A tyrosine sits on one of the target's helices, between nonpolar side chains and a loop carrying aspartates. The target is a nucleotidyltransferase family protein from Actinomycetes, possibly one domain of it, and the binder is a helical minibinder of 87 residues. Nothing here is measured: the complexes are predicted, and every outcome is computed from their interfaces.

Target sequence: MSGPIVLERTIAVHHRLRDAGIPNAVGGALALAYHVDDPRATQDIDINVWVPGDRASDVLDALPADVPWTDETLAVIARDEQVRIFWPVASQVPIPLDLFFASDELHRVAAQRCLTVPMLKTSVEILSATDLAVFKALFDRPKDWPDILALRDAHDSTLDLAEAIRWVTDLVGADDDRVRKLGDLCRHTAG

Starting binder: SSDDEKNEFIEMFIEELEDIKKLLEKGDKKAYKQLKWFRALIKMFGDGDDDEEFLEIVEKLISKYEDGDLTPEEIDDIIEKLEKKKK

Structure prediction before any mutation:
């Protein structure tokens, strides 16, 4: 059970970035766990960094010293505005650290509505349920849609699927299949 | 080792229960939300028999809270039992 290591490392990244003046929030399955009743397992640390990718060197310099990054890490961020870094654990499989840089108005809005939640003896900022749904719909991986369903089924009054649809529609266009998939979720909850 | 990992999780569980106890003593309704969040974290990181025991404990605490029956003393009793499991 690797839970304490994942939590400790999430706190370390979040707080070091914040203390360096780099706003950020925990995302992905760990943030999802605060919003749903039956979260799925994860070993990943997902951090939304609310600065653009051209600030990558500042971000990487602020990470814990044992996070291994190189010039290739910078090149990946410049190309993709995100990166995965495998963070070693002694005698174990490394923990993936995913960094997602801000590139759009969506990220500015998401940054303004993060939630503060307890984690171990401190607190971290996490993505809202609405923004988790938006980002997961945009990623459109097979596992993202069950995650959005879990958000809907948690009956969290802070989830605004209509807003999520508006954001995804604005970003990918009304004819994109992701808009239809989200719309199907809203129609199923219409009552 | 496996014993070290189990002891670390038990310590994390005890620390979370101590925080929840403080909220109960204040009459702070956040105690319920933190119990549910802790349940979610157990489900997320759990894989195997160890997690079933811890999950059963947390589910019971949630049920007692919902019934209005959860007291700080009951949390202390569970902490004491968890301390004995560390070896």
């Amino acid at each position: 059970m690797s839970g304490p290591i994942v939590l400790e490392r999430t706190i370390a990244v979040h707080h070091r970035l914040r203390d360096a003046g780099i706003p950020n929030a925990v995302g992905g399955a760990l943030a999802l766990a605060y919003h749903v009743d039956d979260p799925r397992a994860t070993q990943d640390i997902d951090i939304n960094v609310w600065v653009p990718g051209d600030r990558a060197s500042d971000v990487l310099d602020a990470l814990p010293a044992d996070v291994p990054w190189t010039d290739e890490t910078l090149a990946v961020i410049a190309r993709d505005e995100q990166v995965r870094i495998f963070w070693p654990v002694a005698s174990q499989v490394p923990i993936p650290l995913d960094l997602f840089f801000a590139s759009d108005e969506l990220h500015r809005v998401a940054a303004q509505r993060c939630l503060t939640v307890p984690m171990l003896k401190t607190s971290v900022e996490i993505l809202s349920a609405t923004d988790l749904a938006v980002f997961k719909a945009l990623f459109d991986r097979p596992k993202d849609w069950p995650d959005i369903l879990a958000l809907r089924d948690a009956h969290d009054s802070t989830l605004d699927l209509a807003e999520a649809i508006r954001w995804v529609t604005d970003l990918v266009g009304a004819d994109d299949d992701r808009v239809r998939k989200l719309g199907d979720l809203c129609r199923h909850t219409a009552g | 080792s496996s014993d070290d990992e189990k002891n670390e999780f038990i310590e994390m569980f005890i620390e979370e229960l101590e925080d929840i106890k403080k909220l109960l003593e204040k009459g702070d309704k956040k105690a319920y939300k933190q119990l549910k969040w802790f349940r979610a974290l157990i489900k997320m990181f759990g894989d195997g028999d160890d997690d079933e025991e811890f999950l059963e404990i947390v589910e019971k605490l949630i049920s007692k809270y919902e019934d209005g029956d959860l007291t700080p003393e009951e949390i202390d009793d569970i902490i004491e039992k968890l301390e004995k499991k560390k070896k």

That tyrosine is the target's Y34. The binder faces the site with its first two helices, and each trial edits the current lead, initially the starting design. Edits always name binder residues.

Q: What does E8A/W37F do? Binder E8, on helix 1, has no steady contact. W37, on helix 2, touches target Y34, V117 and P118 and hydrogen-bonds to the Y34 backbone.

A: It comes out far ahead in the prediction and becomes the current lead. A8 meets target P4, while F37 gives up the hydrogen bond and lies against target A33, Y34 and M119. Binder F9 and M12 gain target P4 and L7. Smaller nonpolar side chains may let the helices settle closer, though neither edit is tested alone.

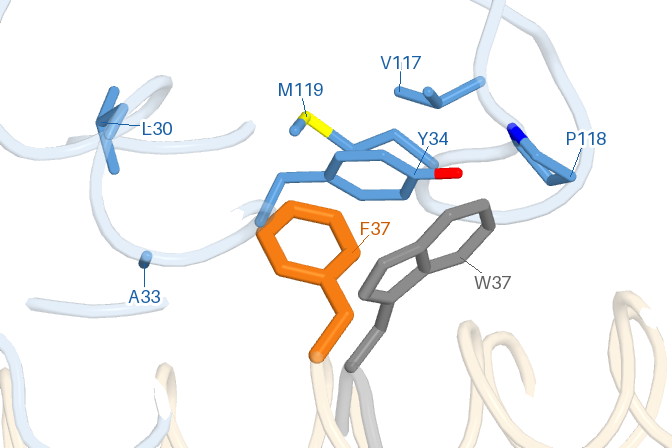
W37F beside target A33, Y34 and M119, with the old side chain gray, the new one orange and target residues blue. Dashes in these pictures mark polar contacts in a single prediction; the text goes by what most predictions agree on, which may be fewer bonds.

Q: What about D19R/Q34V/K43R? On helix 1, D19 touches target P118 and hydrogen-bonds to the L120 and K121 backbone. On helix 2, Q34 bonds to the target's P118 backbone, and K43 pairs with target D38.

A: The prediction puts it far behind, with no reliable placement of the binder. Valine cannot make the side-chain hydrogen bond, and R19 brings positive charge near target K121; either could contribute.

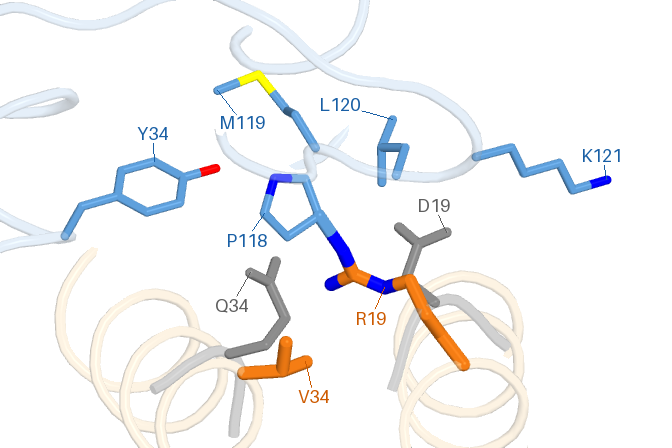
D19R and Q34V near target P118, L120 and K121.

Q: How does K33R/E59Q fare? K33, on helix 2, rests on target Y34 and hydrogen-bonds to its backbone. E59, on helix 3, has no steady contact.

A: This pair comes out far behind. R33 only grazes target Y34, L115 and V117, Q59 stays off the interface, and binder F37 loses target M119. The interface seems to loosen, but the responsible edit is unclear.

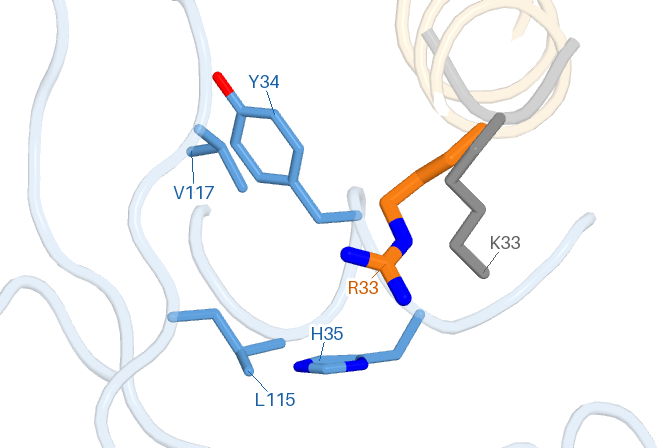
K33R with target Y34, L115 and V117.

Q: What happens with D19N/F37Y? D19 holds the target's L120 and K121 backbone, and F37 lies against target A33, Y34 and M119.

A: The variant falls far behind in the prediction. N19 keeps the bond to target L120. Y37 hydrogen-bonds to target Y34 but loses A33 and M119, suggesting that a hydroxyl suits this nonpolar patch poorly, although N19 could share the cost.

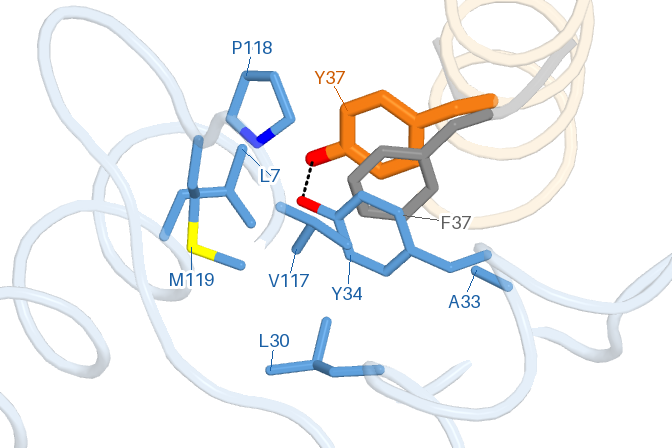
F37Y among target A33, Y34 and M119.

Q: And E15D/Q34H? E15, on helix 1, touches target L120 and K121. Q34 contacts target P118 and bonds to its backbone.

A: It comes out far behind. D15 forms a salt bridge with target K121 but leaves L120, H34 touches P118 without the hydrogen bond, and helix 1 loses contacts with target P4 and L7. Histidine may be unable to reach the backbone as glutamine does.

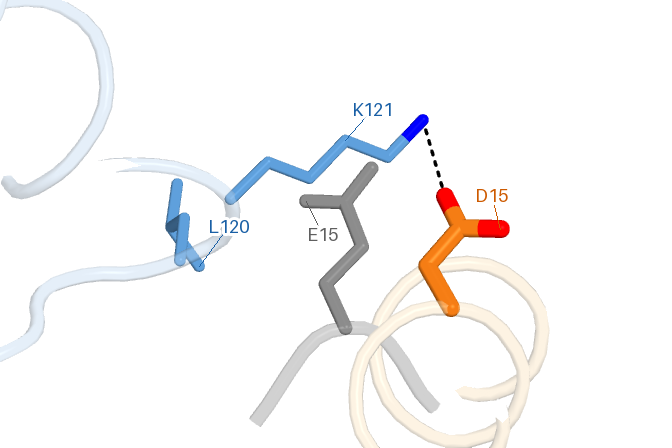
E15D beside target L120 and K121.

Q: What comes of E16K/D50N? E16, on helix 1, touches target L120 and bonds to its backbone. D50, on helix 3, contacts target M1.

A: The prediction leaves it far behind and cannot dock it with confidence. Lysine cannot accept a hydrogen bond as glutamate does, which may matter, but both edits also remove negative charge.

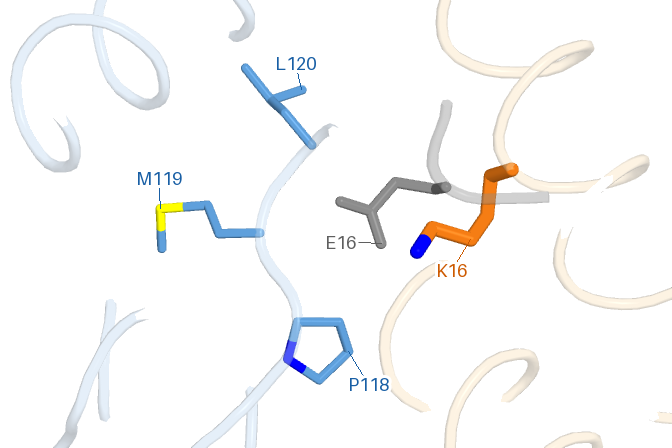
E16K near target P118, M119 and L120.

Q: What does E15D/D19S/Q34F bring? The old residues line the target's P118 to K121 stretch, with D19 and Q34 bonding to its backbone.

A: Together they come out far behind. D15 pairs with target K121, S19 keeps the L120 bond but leaves P118, and F34 touches P118 without bonding. Every replacement of binder Q34 has accompanied a large drop, hinting that its amide matters, though other edits always came along.

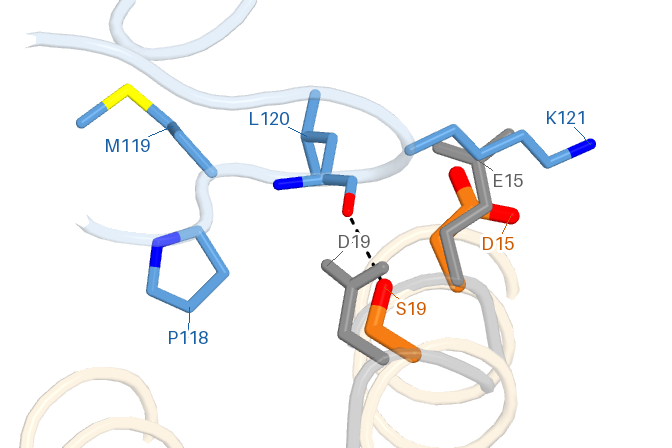
D19S and E15D beside target P118, L120 and K121.

Q: How about E15D/D19N? E15 rests on target L120 and K121, while D19 touches P118 and bonds to the L120 and K121 backbone.

A: This combination comes out ahead in the prediction and is the new current lead. D15 keeps its contacts and adds a salt bridge to target K121. N19 retains target P118 and the L120 bond, and binder K36 gains a salt bridge to target D156. The shorter acid may position its charge better. Both edits appeared in variants that fell behind, which points toward their partners there, at binder positions 34 and 37, as the likely trouble.

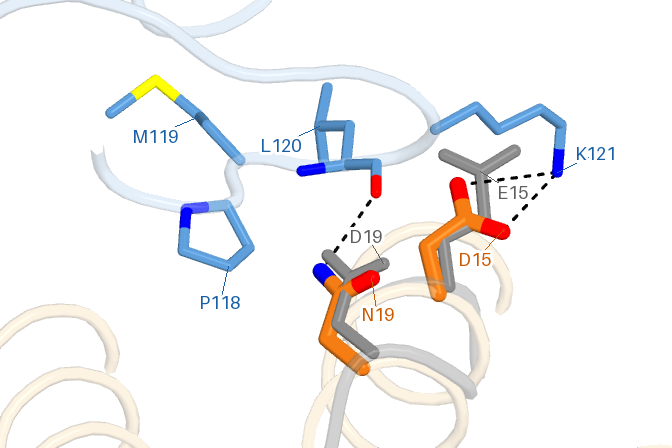
D19N and E15D with target P118, L120 and K121.

Q: What follows from N19K/K36L/F45S? N19 bonds to the target's L120 backbone. On helix 2, K36 pairs with target D156, and F45 covers target G3, V6, L7 and L30.

A: Far behind is where it lands, with no trustworthy predicted arrangement. Serine probably leaves the nonpolar patch uncovered, but a lost salt bridge and a lysine near target K121 are also possible causes.

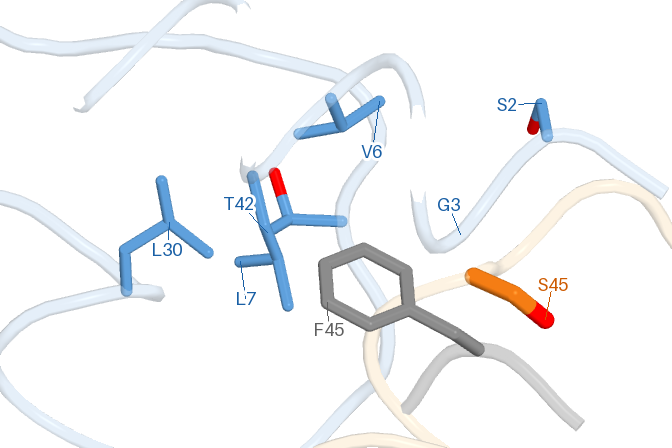
F45S facing target G3, V6, L7 and L30.

Q: What of K33R/D47K? K33 touches target Y34, bonds to its backbone and pairs with target D156. D47, in the loop after helix 2, brushes target M1.

A: It comes out about level, and the current lead stays. R33 keeps the backbone bond and salt bridge and adds a bond to the target's H35 backbone, while K47 still only brushes M1. Arginine appears to do much the same job as lysine here.

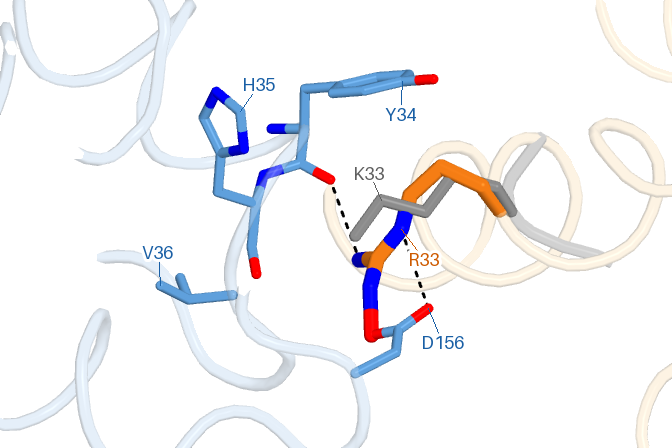
K33R with target Y34, H35 and D156.

Q: Where does F37L/L41K land? F37 contacts target A33, Y34, V117 and M119. L41, a turn further along helix 2, touches target L7.

A: It comes out far behind, and its position on the target is uncertain. Leucine offers less surface than the ring, and lysine puts charge against a nonpolar residue, so either may disrupt the packing.

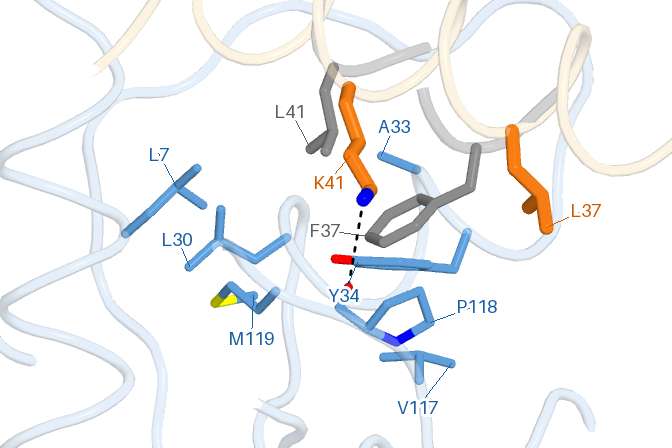
F37L and L41K near target L7, A33, Y34 and M119.

Q: What does D15I/K33R do? D15 touches target L120 and forms a salt bridge with K121. K33 bonds to the target's Y34 backbone and pairs with D156.

A: The prediction is essentially unchanged, so neither edit is kept. I15 touches target L120 and K121 without the salt bridge, and R33 keeps target Y34 and D156 but drops the backbone bond. Nonpolar contact may make up for the charge pair at binder position 15.

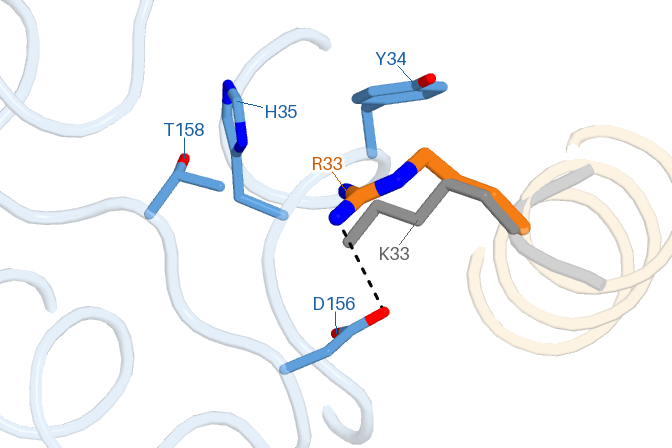
K33R beside target Y34 and D156.

Q: And K33R/E74D? K33 engages target Y34 and D156, whereas E74, on helix 4, has no steady contact.

A: This one finishes roughly even with the current lead, which stands. R33 merely rests on target Y34, and D74 stays off the interface. The polar contacts of binder position 33 therefore seem dispensable in this setting.

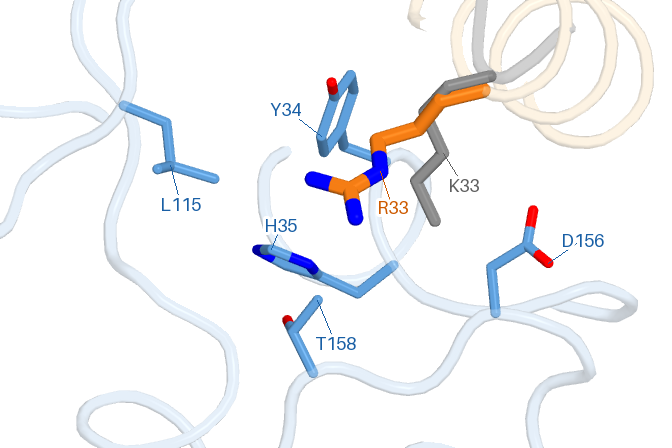
K33R near target Y34, H35 and D156.

Q: How does A8R/A40P/F45H turn out? A8 touches target P4, A40 on helix 2 meets target A33 and P39, and F45 covers target G3, V6, L7 and L30.

A: It trails far behind in the prediction, with no dependable binding mode. Arginine may crowd a close contact, proline tends to break helices, and histidine is more polar than phenylalanine. Their effects cannot be separated.

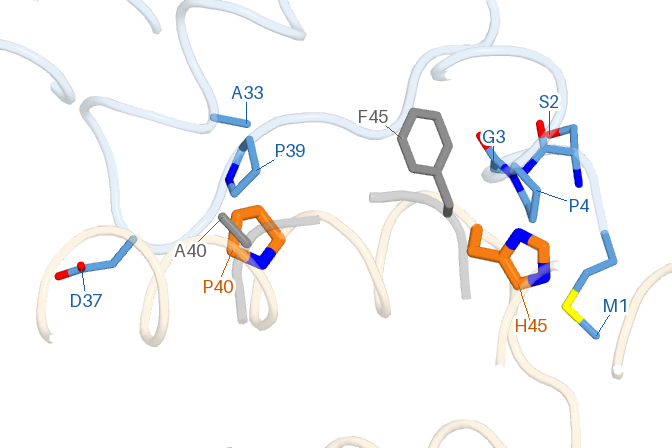
F45H and A40P near target G3, A33 and P39, with the variant laid onto the earlier design's pose.

Q: What happens with M44I/F45I? M44, on helix 2, reaches target A29, L30, P39 and T42, next to F45 on target G3, V6, L7 and L30.

A: The pair comes out far behind, without a convincing predicted fit. Both replacements are nonpolar, so shape probably matters: branched isoleucine has neither methionine's flexible reach nor phenylalanine's flat face.

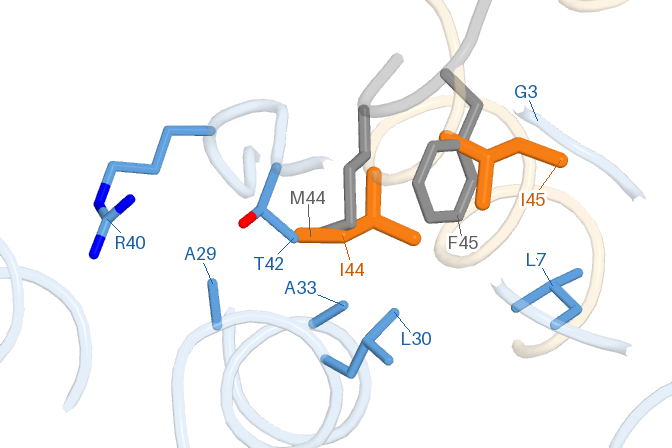
M44I and F45I near target L7, A29, L30 and T42.

Q: What about K22R/A31T/D47K? K22 on helix 1 and A31 on helix 2 have no steady contact, and D47 grazes target M1.

A: It comes out ahead in the prediction, and all three edits enter the current lead. K47 now lies against target M1, perhaps through its long hydrocarbon stem, while R22 and T31 remain off the interface. D47K brought no gain alongside K33R, so the contacts do not fully explain this result.

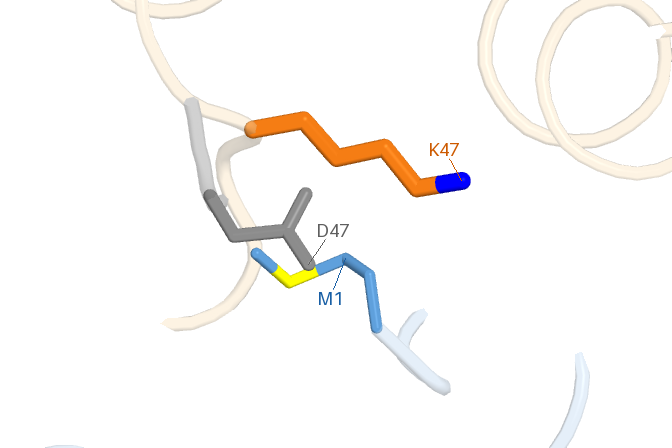
D47K beside target M1.

Q: What does K33R/I78A give? K33 holds target Y34 and D156. I78, on helix 4, has no steady contact with the target.

A: The variant comes out behind and is dropped. R33 keeps only its contact with target Y34, binder F37 loses target V117 and M119, and binder M44 loses A29. Since K33R was tolerated in several trials, A78 may be unsettling the binder's own fold, but that is an inference.

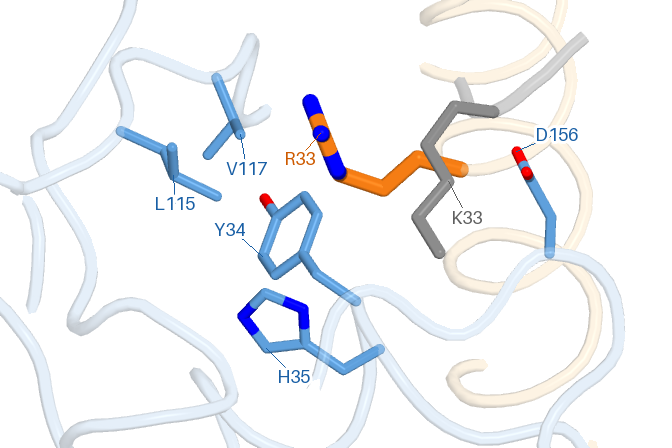
K33R with target Y34, V117 and D156.

The best design overall is the current lead, carrying E8A/E15D/D19N/K22R/A31T/W37F/D47K. It comes out far ahead of the start, with a confidently predicted interface.

Final binder: SSDDEKNAFIEMFIDELENIKRLLEKGDKKTYKQLKFFRALIKMFGKGDDDEEFLEIVEKLISKYEDGDLTPEEIDDIIEKLEKKKK

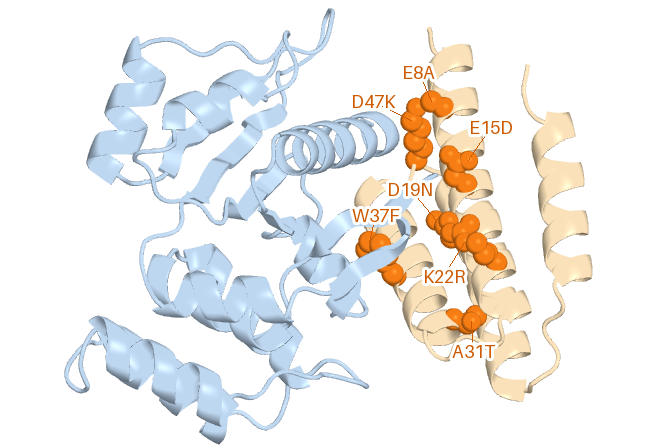
The final complex, with the target pale blue, the binder pale orange and side chains that differ from the start as orange spheres.

For this target, the predictions favor a well-fitted nonpolar center. Binder F37 sits against target A33, Y34, V117 and M119, M44 reaches A29, L30 and P39, and F45 covers G3, V6 and L7. Small binder residues A8 and A40 fit the close approaches to target P4 and P39, while M12 and L41 meet target L7.

At the rim, they favor hydrogen bonds to the target's P118 and L120 backbone from binder Q34, E16 and N19. Binder position 15 accepts aspartate or isoleucine beside target K121. Binder K33, K36, R39 and K43 offer positive charge to target D156, D37 and D38, though arginine at 33 brings no predicted gain.

With the caution that edits always came in groups, the predictions argue against positive charge at binder positions 16 and 19, replacing Q34 or F37, bulk at 8, proline at 40, and polar or branched substitutes at 41, 44 and 45.